Side-chain chemistry at a nanobody interface with YaaA

A binder to this site on YaaA, an S4 domain-containing protein from Bacillota, faces a surface of mixed character. Phenylalanine, leucine and isoleucine lie beside asparagine, serine and glutamate, so the binder has to cover nonpolar groups without stranding polar ones away from water or a hydrogen-bonding partner. All structures and binding effects described here are inferred by computation, and none has been observed experimentally.

The target sequence is: MVKIKGEYITLGQLLKKEGLIAAGGETRFFIENNLIKVNNELETRRGKKLFDGDVVEINSEKFVIKNED

The starting nanobody is: QWQLVESGGGLVQAGGSLRLSCTASGRTSGLFLAGWYRQTAGNEREWVAYIDVLGNTKYADSVKGRFTISRDNAKNTVYLQMNSLKPEDTAVYYCAAAPFLFPGMDRESKYSSWGQGTPVTVSS

Backbone model:
Amino acid sequence: MVKIKGEYITLGQLLKKEGLIAAGGETRFFIENNLIKVNNELETRRGKKLFDGDVVEINSEKFVIKNED
Amino acid sequence: QWQLVESGGGLVQAGGSLRLSCTASGRTSGLFLAGWYRQTAGNEREWVAYIDVLGNTKYADSVKGRFTISRDNAKNTVYLQMNSLKPEDTAVYYCAAAPFLFPGMDRESKYSSWGQGTPVTVSS
């Protein structure tokens, strides 16, 4: 469960929030070298908006987006 | 984290071959990134190779052209085919795994799960 404060978080912001990258410059490497799906569809865009209830799967690890409020 | 069990080690003459296996369990998710390390007594562990879920591989210079890493996702198993073995390949070989590929996967700190090791002896 990944809790977000606003309406959405981008894929790049999710990677940073979860500690998978340290800075935005690492985002391209991570996306090119890991298998990322959003709601079972392959995703390669760092700017992909992720909303409450979206399921992000990175390789075999799942992250479910949830609004804090 | 995965529970990793290595097998296939043993004694082999120089010039010979061995195939190591590393089978993962303890999680419902499959392996994504797996690597092999080796260690001789009194030395730090040396990275050997890794393979990601897409089948991309990287090798240490000391084993390029002689060792091949591969995977069978249906069996949650990673293999290290070691050909043209030399006495300096003698070591305990460890399997390691990580859920994500990061820069610097030749560094052991990037792996979250480790096997107990399988000894390999290459006689001259």

Residues are numbered sequentially along each chain, without an antibody numbering scheme. In the starting model, the binder's CDR3 loop sets F100 against target L20, F30, I58, E61 and F63, while binder L101, F102 and P103 cover target L20 and the helix bearing F29, F30 and N33. Binder P99 and L101 make backbone hydrogen bonds to target N59 and N34, respectively, and CDR1 reaches the target through R27, S29 and F32. Each candidate carries one mutation and is compared with the parent sequence, meaning the best design so far.

The first candidate, S29Y, leaves predicted affinity about the same, so the parent sequence is kept. The CDR1 serine rests against target S60, whereas the tyrosine only grazes it. A larger side chain offers more surface to bury, but this ring appears to find little to lie against.

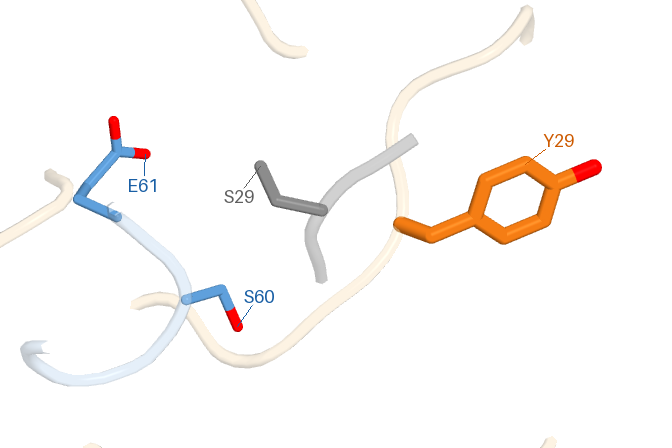
Binder mutation S29Y beside target S60 and E61, with the old side chain in gray, the new one in orange and target residues in blue. These views use one predicted model apiece and draw its polar contacts as dashes; the description keeps to bonds found in a majority of the models.

With F102E, predicted affinity is lower, and the mutation is dropped. In the parent sequence this CDR3 phenylalanine lies against target L20 and F30. The glutamate candidate cannot be placed reliably on the target, so its contacts are unknown. A likely difficulty is that a carboxylate is costly to remove from water, and neither nonpolar side chain can compensate it.

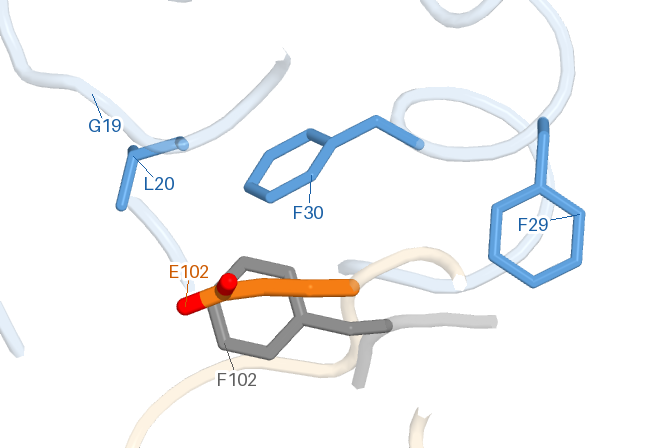
Binder mutation F102E with target G19, L20, F29 and F30.

F32Y is predicted to be tolerated, without a gain that would change the parent sequence. The CDR1 phenylalanine touches target N34 and N59, and tyrosine keeps only the N59 contact. In CDR3, binder P103 gains contact with target E26 while binder L101 loses target F29. These rearrangements may roughly cancel.

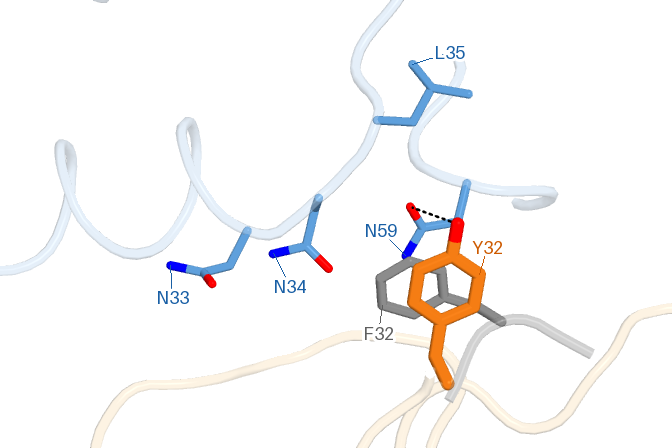
Binder mutation F32Y near target N33, N34, L35 and N59.

R27K has little effect on predicted affinity, and arginine stays. This CDR1 arginine forms a salt bridge with target E61, but lysine, despite its like charge, finds no lasting partner. Elsewhere, binder L54 gains contact with target L35. The salt bridge seems dispensable, perhaps because ion pairs at a protein surface often barely repay the cost of shedding water, although the new contact could mask a loss.

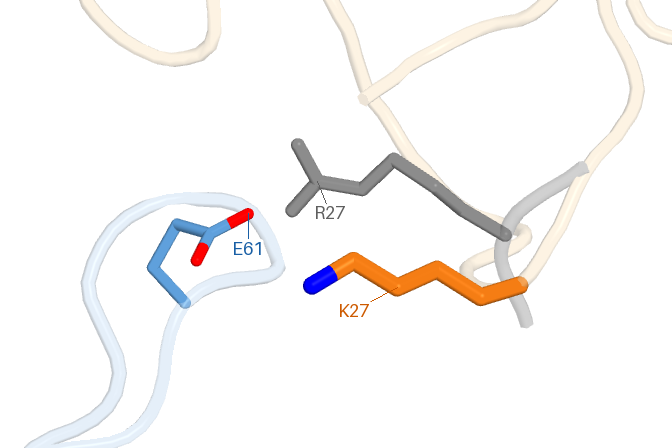
Binder mutation R27K and target E61.

Predicted affinity is essentially unchanged by F100Y, which is not carried forward. Tyrosine preserves the phenylalanine's contacts with target L20, F30, I58 and E61, losing the one with F63. The ring common to both residues probably does most of the work in this largely hydrophobic patch, and the added hydroxyl brings no evident benefit.

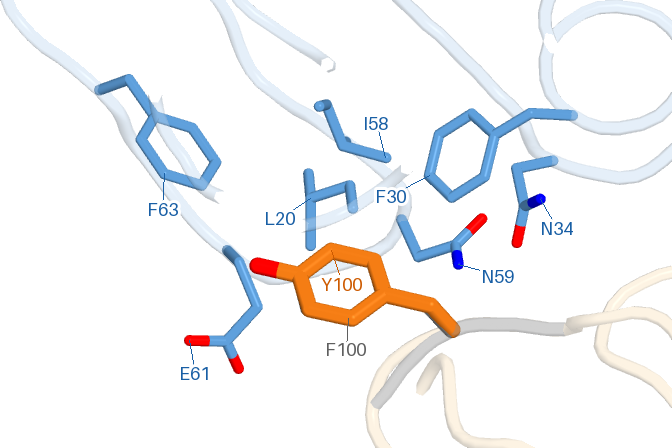
Binder mutation F100Y among target L20, F30, I58, E61 and F63.

L101F is expected to enhance affinity, and this candidate becomes the parent sequence. Both side chains at this CDR3 position lie against target F29 and N33, and the backbone hydrogen bond to target N34 persists. Since the partners are the same, the gain may come from how well they are covered. A broad, flat ring can meet both an aromatic neighbor and the face of an amide more fully than a branched leucine can.

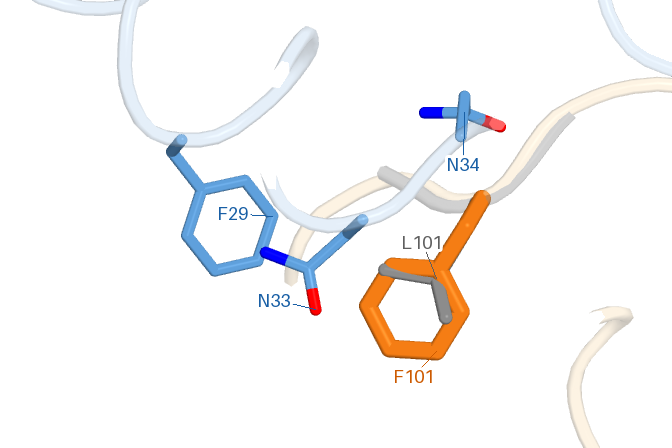
Binder mutation L101F beside target F29, N33 and N34.

F100P is predicted to be severely damaging and is rejected. The parent phenylalanine reaches target L20, F30, I58, E61 and F63, whereas the proline candidate has no dependable bound arrangement. Proline's small ring folds back onto the main chain and could hardly span that patch. It also restricts backbone geometry, which may distort a loop that already has a proline at position 99.

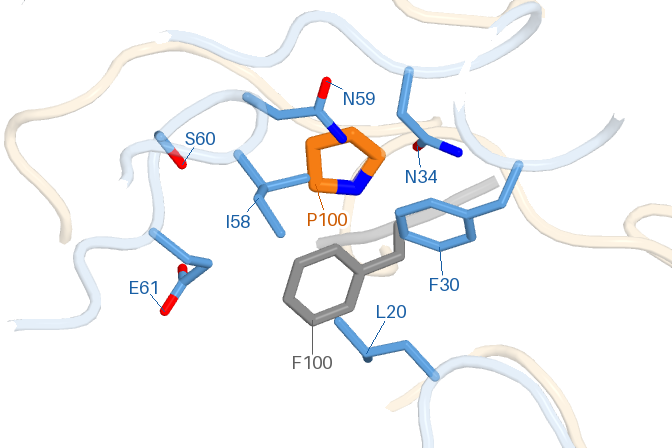
Binder mutation F100P laid onto the parent's pose, with target L20, F30, I58 and E61 among the residues shown.

Predicted affinity decreases with F102W, so phenylalanine is retained. Tryptophan still lies against target F30, but a hydrogen bond to the backbone of target L20 replaces the packing against that residue. The bulkier indole may fit less closely here. An added hydrogen bond need not be a net gain, because both partners give up bonds to water to form it.

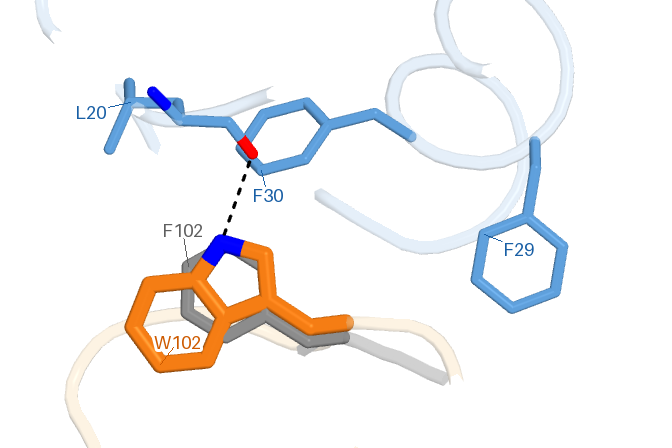
Binder mutation F102W with target L20, F29 and F30.

In CDR2, V53L is predicted to be neutral, and the parent sequence stands. Valine contacts target N59, while the longer leucine merely brushes target L35, and neighboring binder L54 loses its contact with target N33. That these shifts make so little difference suggests some latitude in how this loop meets the target.

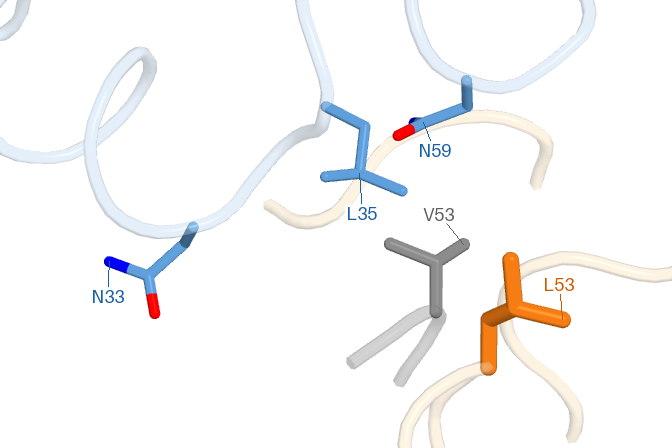
Binder mutation V53L near target N33, L35 and N59.

With L33V, predicted affinity is much higher, and the mutation joins L101F in the parent sequence. Neither leucine nor valine at this CDR1 position makes a persistent contact with the target, so the contacts do not explain the result. One possibility is that the smaller, beta-branched valine fits better within the nanobody and helps position the binding loops.

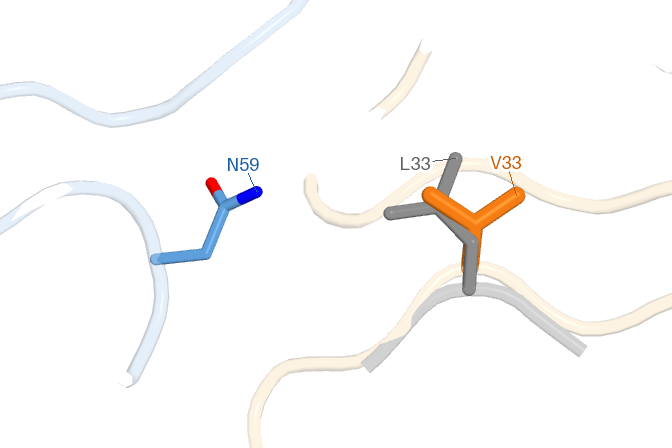
Binder mutation L33V shown with target N59.

The reversion F101L is expected to reduce affinity, and F101 remains. Leucine again touches target F29 and N33 and keeps the backbone hydrogen bond to target N34, just as phenylalanine does. The predicted preference for the ring therefore holds with either leucine or valine at binder position 33, consistent with a local advantage in packing.

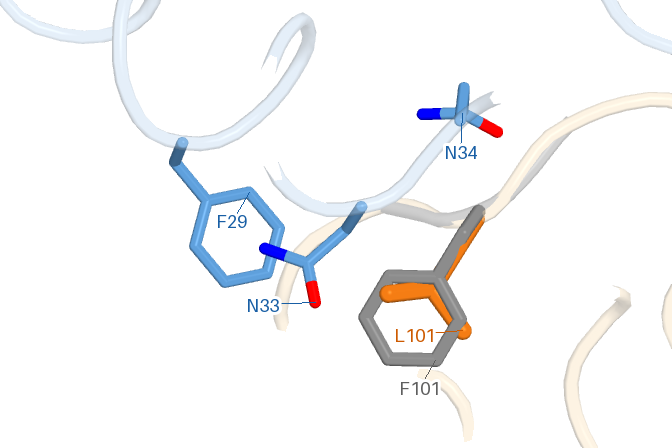
Binder mutation F101L beside target F29, N33 and N34.

L54K makes no appreciable difference to predicted affinity and is not adopted. The CDR2 leucine rests on target N33, whereas lysine donates a hydrogen bond to the backbone of target E32. A packing contact is apparently exchanged for a polar one of similar worth, so this position need not be hydrophobic.

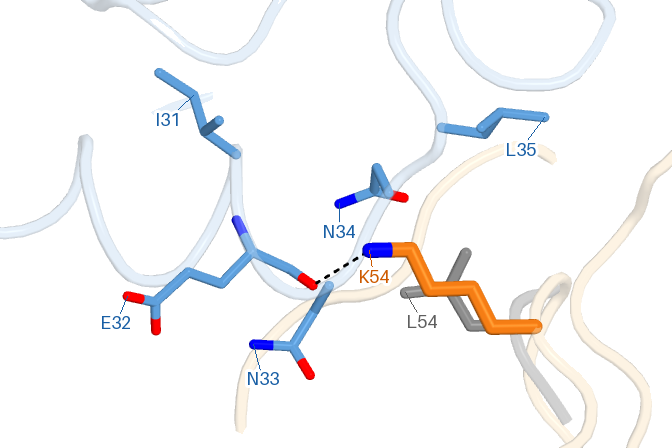
Binder mutation L54K with target I31, E32, N33, N34 and L35.

For P103V, predicted affinity is lower, and proline is kept. Either residue at this CDR3 position contacts target F29, but in the valine candidate binder L54 loses its contact with target N33. Proline may hold the loop in a shape suited to binding, something valine cannot do in the same way even though it offers a similar nonpolar surface.

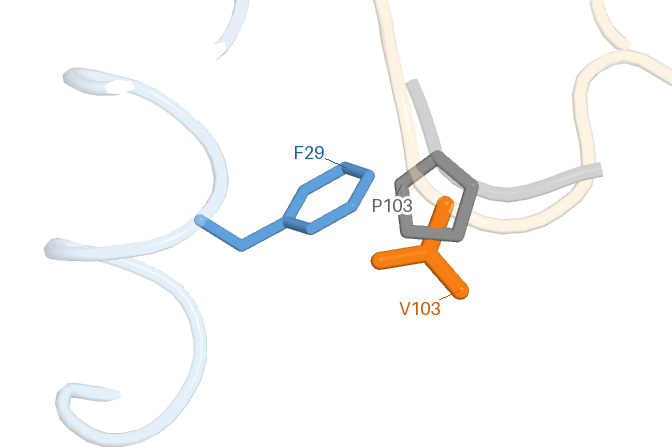
Binder mutation P103V and target F29.

F101Y is predicted to be tolerated but no better, leaving the parent sequence as it is. Tyrosine reproduces the contacts with target F29 and N33 and the backbone hydrogen bond to target N34. With phenylalanine and tyrosine about equal and leucine behind, the aromatic ring is the likeliest source of the advantage at this position.

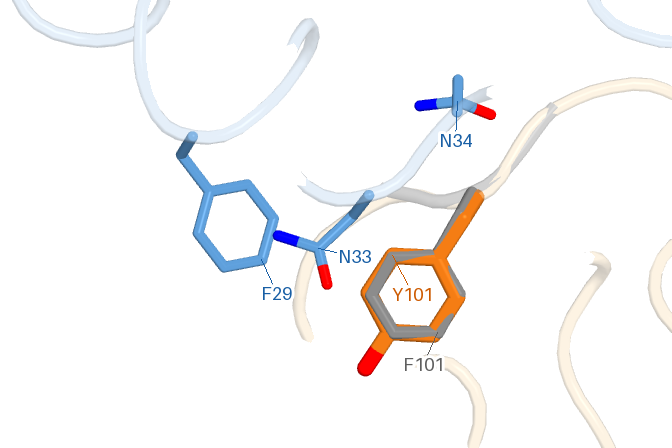
Binder mutation F101Y beside target F29, N33 and N34.

F102M lowers predicted affinity and is set aside. Methionine maintains contact with target L20 but loses target F30, so hydrophobic character alone seems insufficient. Of the residues tried here, only phenylalanine is modelled as packing against both partners, which suggests that its size and shape matter.

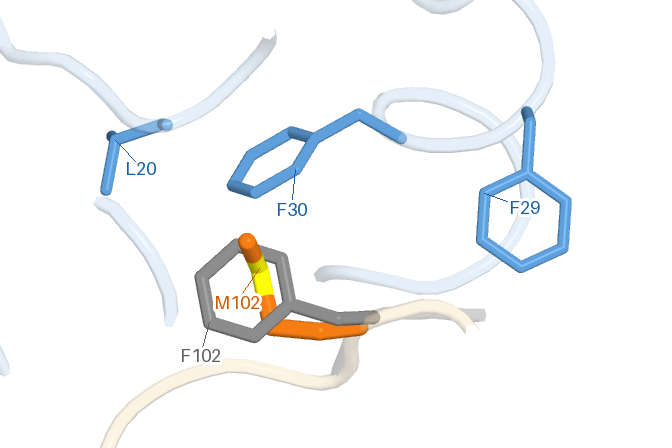
Binder mutation F102M with target L20, F29 and F30.

Predicted affinity decreases sharply with F100N, and the parent sequence is unchanged. No reliable complex emerges to compare with the phenylalanine's seat among target L20, F30, I58, E61 and F63. Asparagine is short and polar, a poor match for that patch. Because it lacks proline's backbone restriction, the loss of the aromatic ring is the simplest explanation covering both candidates, and it also fits the tolerance of tyrosine.

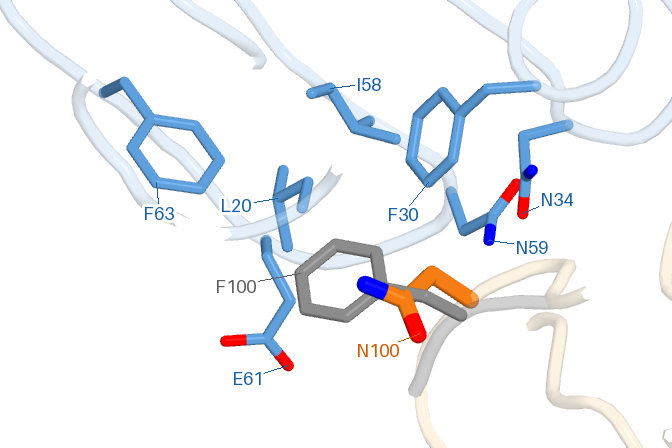
Binder mutation F100N laid onto the parent's pose, with target L20, F30, I58, E61 and F63 among the residues shown.

D52S is predicted to be advantageous and is carried forward. Aspartate and serine at this CDR2 position each make only glancing contact with target N33, and the differences appear in their neighbors. Binder V53 gains contact with target L35, binder L54 gains target N34, and binder N56 forms a hydrogen bond to target N33. Replacing the carboxylate with a small, neutral group plausibly lets the loop settle closer to the target.

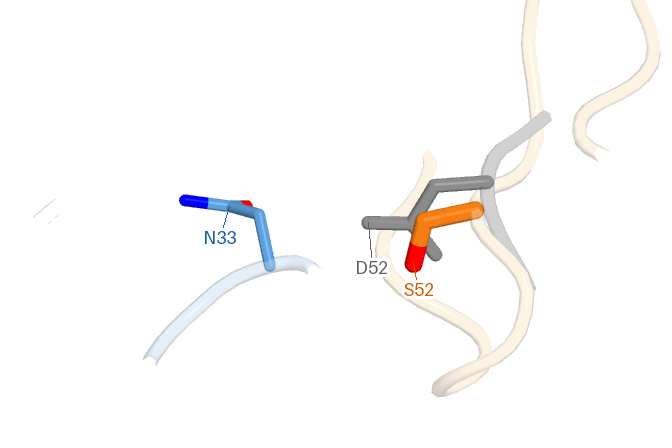
Binder mutation D52S and target N33.

The best design of the series is L33V + D52S + L101F. Its predicted affinity is much higher than that of the starting nanobody, and its interface is modelled with confidence.

Its sequence is: QWQLVESGGGLVQAGGSLRLSCTASGRTSGLFVAGWYRQTAGNEREWVAYISVLGNTKYADSVKGRFTISRDNAKNTVYLQMNSLKPEDTAVYYCAAAPFFFPGMDRESKYSSWGQGTPVTVSS

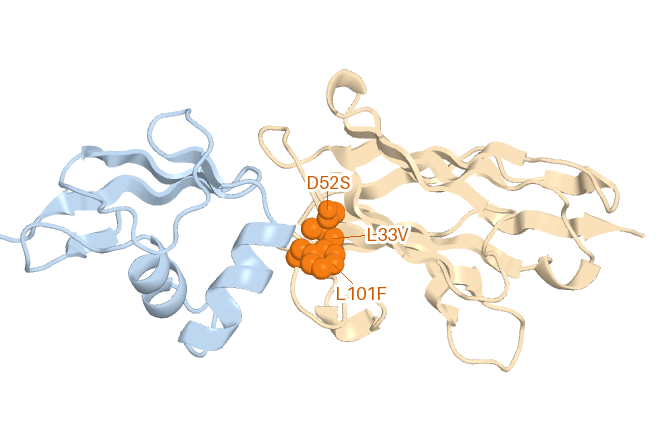
The whole final complex, with the target in pale blue, the binder in pale orange and the side chains that differ from the start as orange spheres.

Against this target, the predictions favor an interface carried by an aromatic stretch of CDR3. Binder position 100 calls for phenylalanine or tyrosine to cover the patch around target L20, F30 and I58. Position 101 prefers either of those rings to leucine against target F29 and N33, and position 102 does best with phenylalanine spanning target L20 and F30. Proline is preferred to valine at binder position 103. Backbone hydrogen bonds from binder P99 and F101 to target N59 and N34 accompany this packing, as does one from binder L31 to target S60.

Around that core, the predictions favor valine at binder position 33 and serine at 52, smaller residues that seem to act indirectly, with binder V53, L54 and N56 meeting target N33, N34, L35 and N59. Binder positions 27, 29, 32, 53 and 54 accept the mutations tried without a predicted gain. The changes to avoid are, above all, proline or asparagine at position 100, followed by glutamate, methionine or tryptophan at 102, leucine at 101 and valine at 103.